# Editing a minibinder against an anti-sigma factor antagonist

The starting design was a helical minibinder of 66 residues, modelled against the anti-sigma factor antagonist of *Kibdelosporangium phytohabitans*. Every structure here was predicted and every outcome computed, with nothing measured.

Target sequence: MKQLLRIAAGQVRAAWVLSVAGEIDLSTVDQLDKAVVAAVNEAAGGLVVLDLTEVTFLSSNGMASLLQGNELAATAGIDVRVVVAASGAVRRALEITGLMEFLAIYPTLSDALTL

Starting binder sequence: MLTIKELYKKGKKIYKKNPELTTLLRAMDYTYDNYKDEEEFSEDEEEIIREFMEILLDFMIKKSNQ

Modelled complex:
Amino acid sequence: MKQLLRIAAGQVRAAWVLSVAGEIDLSTVDQLDKAVVAAVNEAAGGLVVLDLTEVTFLSSNGMASLLQGNELAATAGIDVRVVVAASGAVRRALEITGLMEFLAIYPTLSDALTL
Amino acid sequence: MLTIKELYKKGKKIYKKNPELTTLLRAMDYTYDNYKDEEEFSEDEEEIIREFMEILLDFMIKKSNQ
Repeated sequence: MKQLLRIAAGQVRAAWVLSVAGEIDLSTVDQLDKAVVAAVNEAAGGLVVLDLTEVTFLSSNGMASLLQGNELAATAGIDVRVVVAASGAVRRALEITGLMEFLAIYPTLSDALTL
Repeated sequence: MLTIKELYKKGKKIYKKNPELTTLLRAMDYTYDNYKDEEEFSEDEEEIIREFMEILLDFMIKKSNQ
């Protein structure tokens, strides 16, 4: 059986990159939360990039977790950049909740890695 | 089931007694402002917004009880 959420982590240049694929909802959000905490602890260069381009569903629970993860990183002095495709359901969800105002959103991983 | 406006009003009430919850209130502010400024949302979109506000309110309630 395929996992609903898959998360890979690794250093890319100055950034600790979390690559997220699948569905972020109530059943998987704890997995995302733990990965974000770990990424904040691993980000030696002070930058975490959360790549959501392979996320197929983002629930309101997931959006609340992104907000809290962003604040956790800010408290630790870690910048967070979030990659969301220029269109699609994930971007629409962030737009209608106004969360685009709280997150540093980039359309591609390449853009998010540019200093 | 509370409306988006009712959820927002409850969040502001909690904030008045718990001013350290600034980030959560600001998130509710942006969400509500975006909701009331848009001309239309589908029923599914309104439920996403309401659910998000409800979760933020739950966070405020939990933190206010600590």

The binder rested its second and third helices on a mostly helical face of the target. Along helix 2, Thr23 hydrogen-bonded to target Glu71, while Arg26, Ala27 and Tyr30 gathered around target Phe102. Binder Thr31 and Asn34 made hydrogen bonds to the target backbone from Glu95 to Thr97.

The binder's loop residue Phe41 joined Glu45, Ile48 and Ile49 of helix 3 around target Ile96. Farther along that helix, Phe52 lay against target Met63, Ala64, Thr97 and Leu99, and Ile55 and Phe59 covered the target's stretch from Ser60 to Gln68.

All edits were made in the binder, and each trial was compared with the parent sequence, meaning the best design up to that point.

## Trial 1: Leu24Phe

Leu24Phe was computed to be unfavorable and was dropped. Leu24, in helix 2, had no consistent contact with the target, and the larger phenylalanine only grazed target Leu67. That marginal contact did not explain the decline.

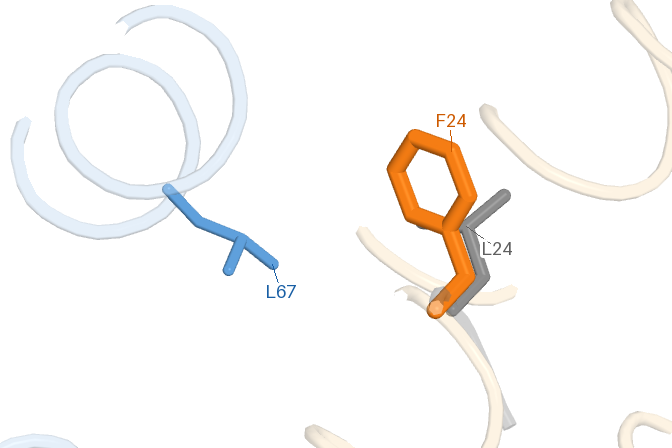
Leu24Phe near target Leu67, with the old side chain in gray, the new one in orange and the target in blue. The close-ups each come from a single predicted structure, whose polar contacts are dashed; the description keeps to bonds found in a majority of the models.

## Trial 2: Asn34Ile

With Asn34Ile, predicted affinity increased, and the edit entered the parent sequence. This helix 2 position gave up hydrogen bonds to the backbone of target Glu95 and Ile96 and instead packed against Ile96. An amide must shed water to form such bonds, so a nonpolar contact may have offered the greater net gain.

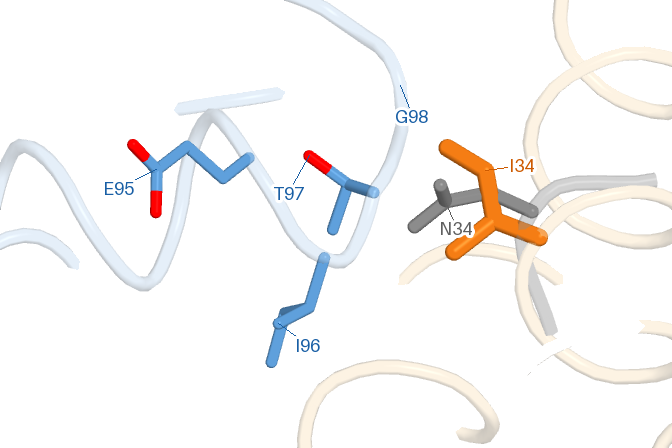
Asn34Ile beside target Glu95, Ile96, Thr97 and Gly98.

## Trial 3: Ala27Leu and Ile55Val

Combining Ala27Leu and Ile55Val gave what was expected to be a weaker binder, so neither was kept. In helix 2, Leu27 reached beyond alanine's partner, target Phe102, to Leu67 and Leu99. In helix 3, Val55 retained target Ser60 and Ala64 but lost Asn61.

Elsewhere, binder Tyr30 picked up target Gly98, and binder Phe52 gained a backbone hydrogen bond to target Ser60 while losing Ala64. This trial alone could not assign the cost to either edit.

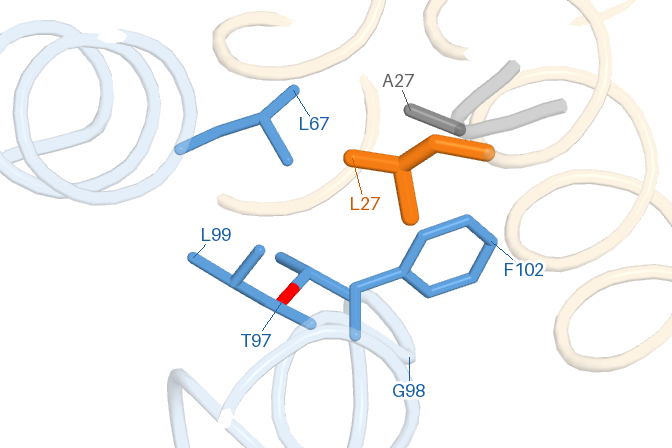
Ala27Leu among target Leu67, Leu99 and Phe102.

## Trial 4: Arg26Lys and Phe52Ile

Predicted affinity decreased sharply with Arg26Lys and Phe52Ile, and the pair was discarded. Arg26 had leaned on target Phe102, and Phe52 on target Met63, Ala64, Thr97 and Leu99. The variant could not be placed reliably, leaving its contacts unknown. Losing the broad aromatic ring was a plausible cause, although the edits were not separated.

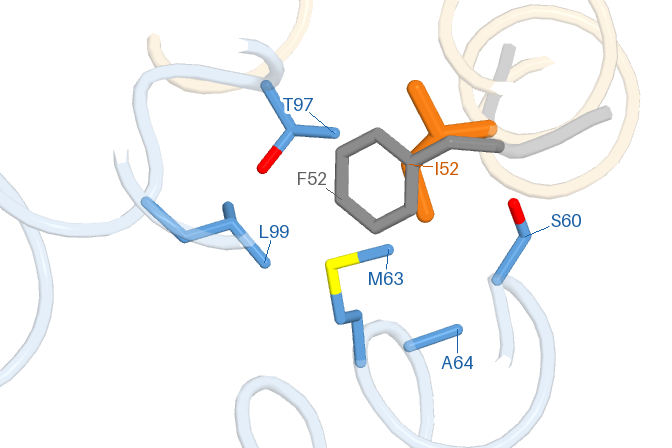
Phe52Ile with target Met63, Ala64, Thr97 and Leu99.

## Trial 5: Glu45Gln and Ile55Asn

The helix 3 edits Glu45Gln and Ile55Asn were computed to be unfavorable, leaving the parent sequence as it was. Neutral Gln45 still touched target Ile96 but lacked glutamate's salt bridge to Arg92. Polar Asn55 kept target Asn61 while losing Ser60 and Ala64, and binder Ile34 also came away from target Ile96. The missing charge pair, the reduced packing or both could have been responsible.

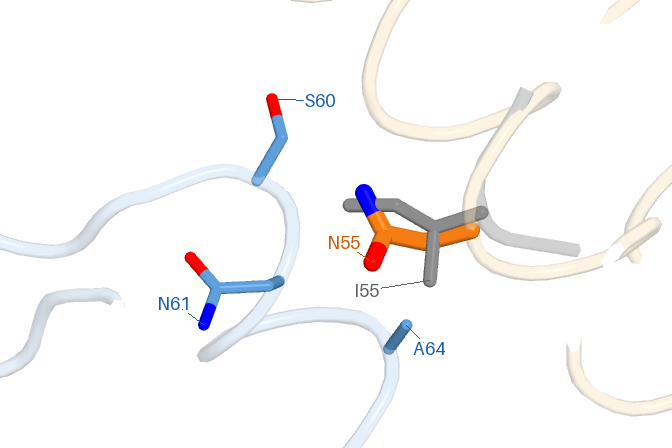
Ile55Asn beside target Ser60, Asn61 and Ala64.

## Trial 6: Ala27Leu

Ala27Leu on its own decreased predicted affinity and was set aside. Leucine again added target Leu67 and Leu99 to the Phe102 contact. However, binder Thr23 lost its hydrogen bond and packing with target Glu71, and binder Phe52 lost target Ala64, as it had in trial 3. The extra bulk may have nudged the binder out of its fit, gaining local contacts at the expense of others.

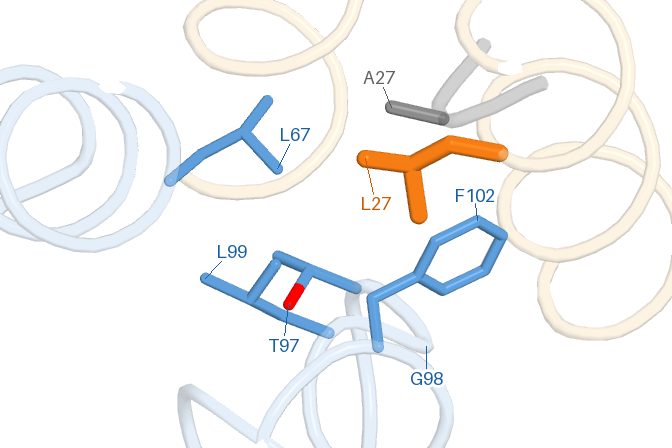
Ala27Leu with target Leu67, Thr97, Gly98, Leu99 and Phe102.

## Trial 7: Tyr30Val and Phe59Ile

The variant with Tyr30Val and Phe59Ile was expected to be a stronger binder and became the parent sequence, retaining Asn34Ile. In helix 2, Val30 preserved tyrosine's contacts with target Glu101 and Phe102 and added Gly98, a loop residue. In helix 3, Ile59 stayed on target Gln68 but no longer reached Ala64. Compact branched side chains may have fitted these sites better than rings, but neither edit could be credited individually.

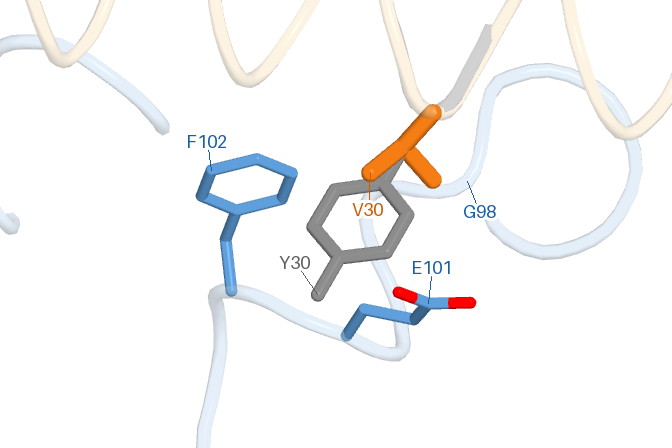
Tyr30Val next to target Gly98, Glu101 and Phe102.

## Trial 8: Leu24Phe

In the new parent sequence, Leu24Phe left predicted affinity about the same and was not adopted. Leu24 now brushed target Gln68, whereas phenylalanine packed against both Leu67 and Gln68. The fuller contact may have offset whatever the ring cost in trial 1, suggesting that an edit's effect depended on the surrounding sequence.

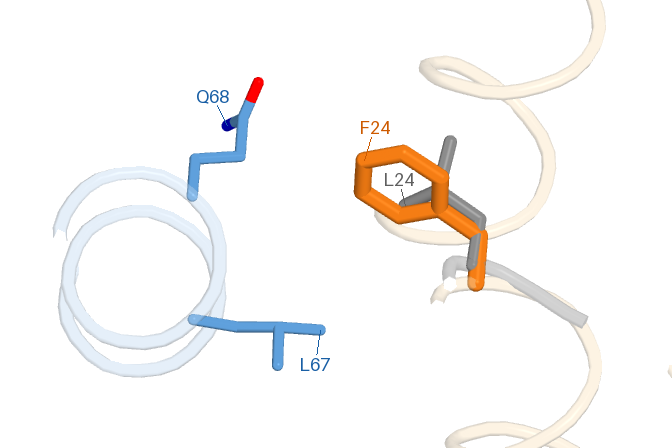
Leu24Phe near target Leu67 and Gln68.

## Trial 9: Ile14Val and Thr23Ile

Together, Ile14Val and Thr23Ile were computed to be neutral, and the parent sequence stood. Position 14, in helix 1, made no lasting target contact with either side chain. In helix 2, Ile23 lost threonine's hydrogen bond to target Glu71 but still packed there and also reached Leu67. The added nonpolar contact may have compensated for the bond.

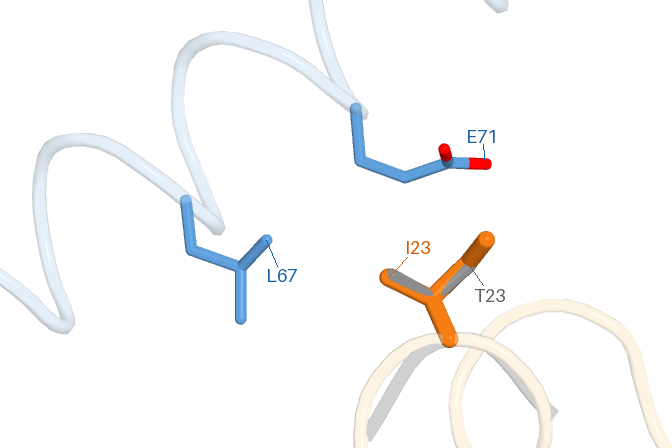
Thr23Ile beside target Leu67 and Glu71.

## Trial 10: Ile55Val

Ile55Val alone made little difference to predicted affinity and was not carried forward. In this parent sequence, Ile55 touched target Ser60 and Asn61, and the shorter valine did likewise. Binder Phe52 gained a backbone hydrogen bond to target Ser60. Taken with trial 6, this pointed to Ala27Leu as the likelier liability in trial 3, although the background had since changed.

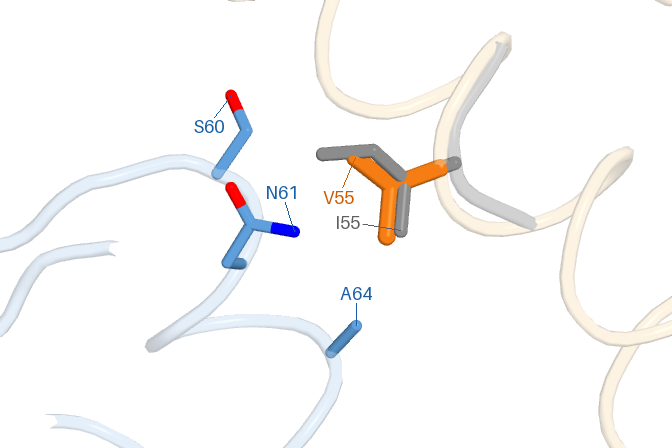
Ile55Val with target Ser60, Asn61 and Ala64.

## Trial 11: Phe52Asn

Phe52Asn was expected to give a weaker binder and was rejected. From the middle of helix 3, asparagine kept target Thr97 and made a backbone hydrogen bond to Ser60, but lost Met63, Ala64 and Leu99. A small polar side chain probably could not replace a ring covering this largely hydrophobic patch.

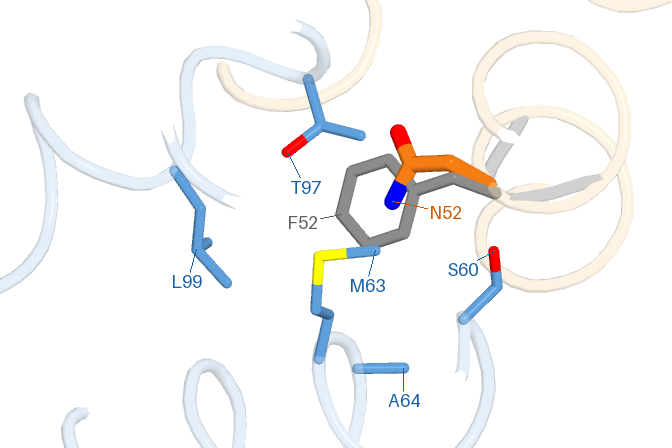
Phe52Asn among target Ser60, Met63, Ala64, Thr97 and Leu99.

## Trial 12: Glu51Tyr

Predicted affinity held roughly steady with Glu51Tyr, so the parent sequence kept its glutamate. This helix 3 residue had rested against target Ser60, and tyrosine extended the contact to Asn61. Covering more of this polar surface apparently offered little.

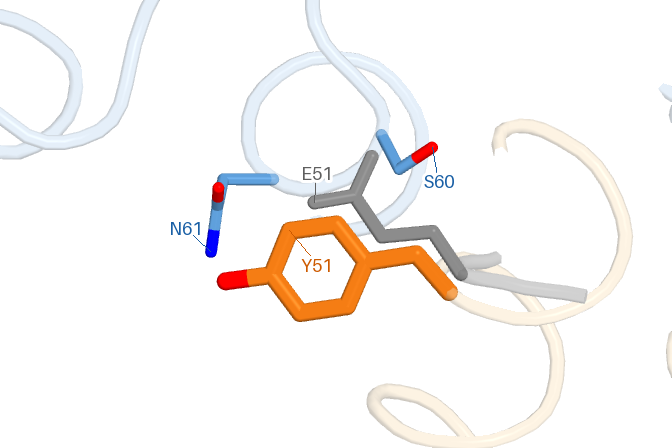
Glu51Tyr next to target Ser60 and Asn61.

## Trial 13: Ile4Lys

The computed effect of Ile4Lys was negligible, and it was not retained. Neither side chain engaged the target steadily from helix 1, which was consistent with the result. Binder Thr23 acquired a contact with target Phe102, with no evident benefit.

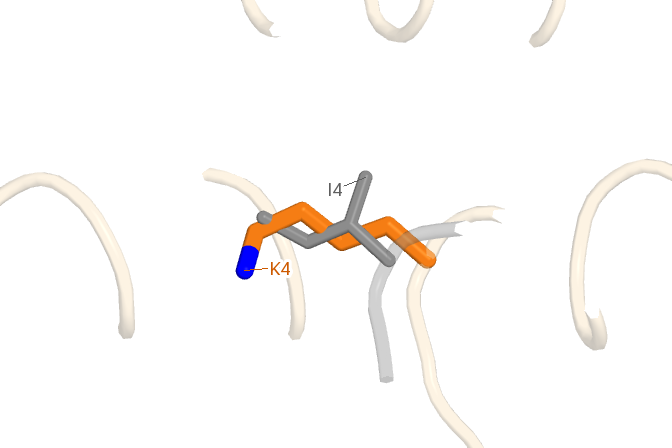
Ile4Lys, with no target residue near enough to be drawn.

## Trial 14: Phe52Arg and Lys63Val

The pairing of Phe52Arg and Lys63Val was computed to be highly unfavorable and was dropped. No dependable binding arrangement emerged for the variant. In the parent sequence, Lys63, late in helix 3, had only skimmed target Gln68, while Phe52 covered the patch around target Met63 and Leu99. Placing a charge on that nonpolar surface was the likelier cause, though the second edit could not be excluded.

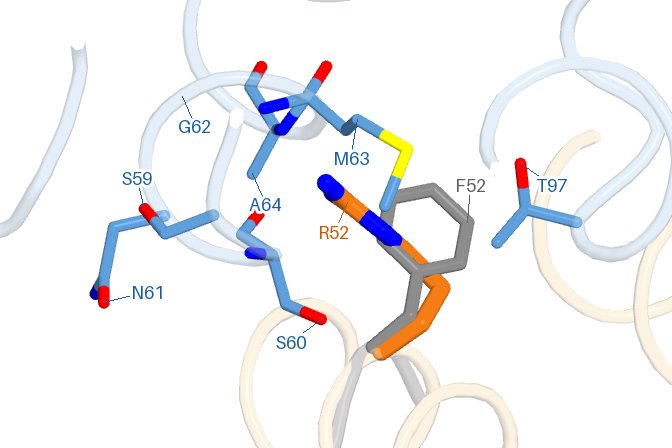
Phe52Arg, with the variant overlaid on the earlier design's pose, near target Ser60, Met63, Ala64 and Thr97.

## Trial 15: Arg26Asn and Ile48Met

With Arg26Asn and Ile48Met, the design was expected to bind about as well as the parent sequence, which remained in place. Asn26 met target Phe102 from helix 2, as arginine had. In helix 3, Met48 preserved the backbone hydrogen bond to target Ser60 and exchanged Ile96 for Met63 and Ala93. One hydrophobic contact seemed to substitute for another.

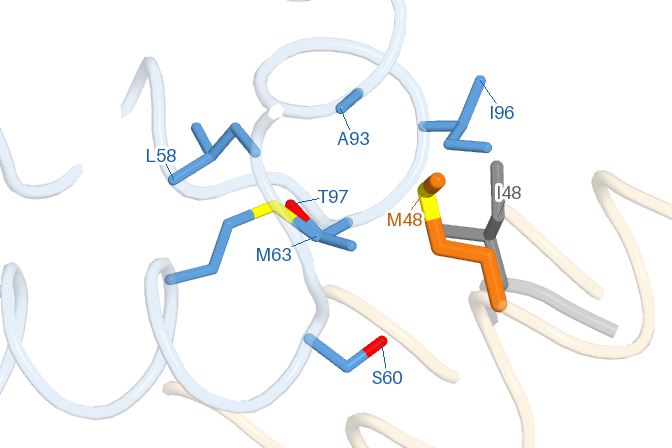
Ile48Met among target Ser60, Met63, Ala93 and Ile96.

## Trial 16: Arg26Val and Phe41Ser

Arg26Val with Phe41Ser decreased predicted affinity, and neither was kept. Val26 maintained the contact with target Phe102, but in the binder's loop, Ser41 lost the packing that phenylalanine had made on target Ile96. Since position 26 had seemed tolerant in trial 15, the missing ring was the more probable cause, though it was never tested alone.

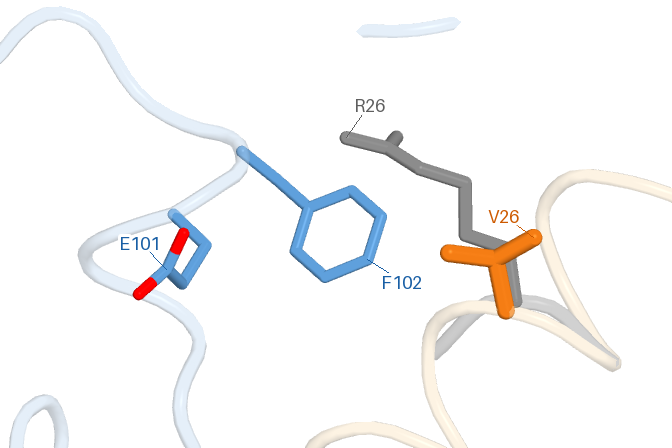
Arg26Val beside target Glu101 and Phe102.

## The final design

The best design was the parent sequence established in trial 7, carrying Tyr30Val, Asn34Ile and Phe59Ile. It was expected to be a far stronger binder than the starting design, and its interface was predicted with confidence.

Final binder sequence: MLTIKELYKKGKKIYKKNPELTTLLRAMDVTYDIYKDEEEFSEDEEEIIREFMEILLDIMIKKSNQ

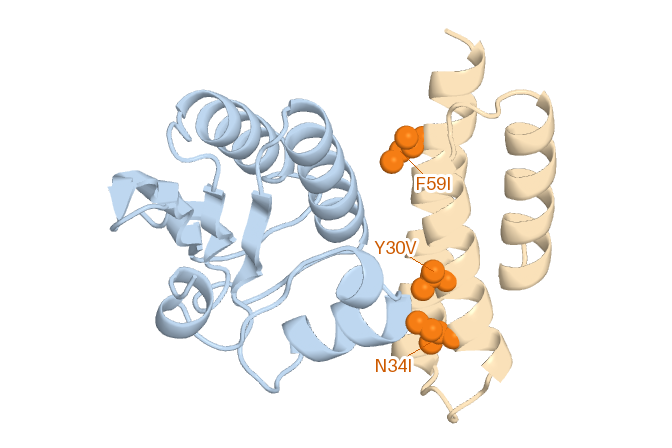
The final complex, with the target in pale blue, the binder in pale orange and the side chains changed by Tyr30Val, Asn34Ile and Phe59Ile as orange spheres.

## What this target wants from a binder

The predictions favored hydrophobic cover over two neighboring parts of the target. The patch formed by target Met63, Ala64, Thr97 and Leu99 was best served by binder Phe52, and every variant with isoleucine, asparagine or arginine there lost predicted affinity. Target Ile96 was enclosed by binder Ile34, Phe41, Ile48 and Ile49, with Glu45 alongside pairing with target Arg92. At binder position 34, nonpolar packing was preferred to hydrogen bonding.

Near target Phe102, the predictions favored a small alanine at binder position 27. Valine at 30 and isoleucine at 59 were favored as a pair over the original aromatic residues, and either isoleucine or valine served at 55. Binder Thr31 kept its hydrogen bond to the target backbone but was never varied. Binder positions 23, 26, 48 and 51, and the tested sites in helix 1, accepted some changes without predicted gain.

The predictions argued against a polar or smaller residue at binder position 52 and against leucine's bulk at 27. Less certainly, because the edits came in pairs, they also argued against removing the ring at 41, neutralizing Glu45 or making position 55 polar. Reaching more of the target was not enough in itself, particularly when existing contacts were lost in the process.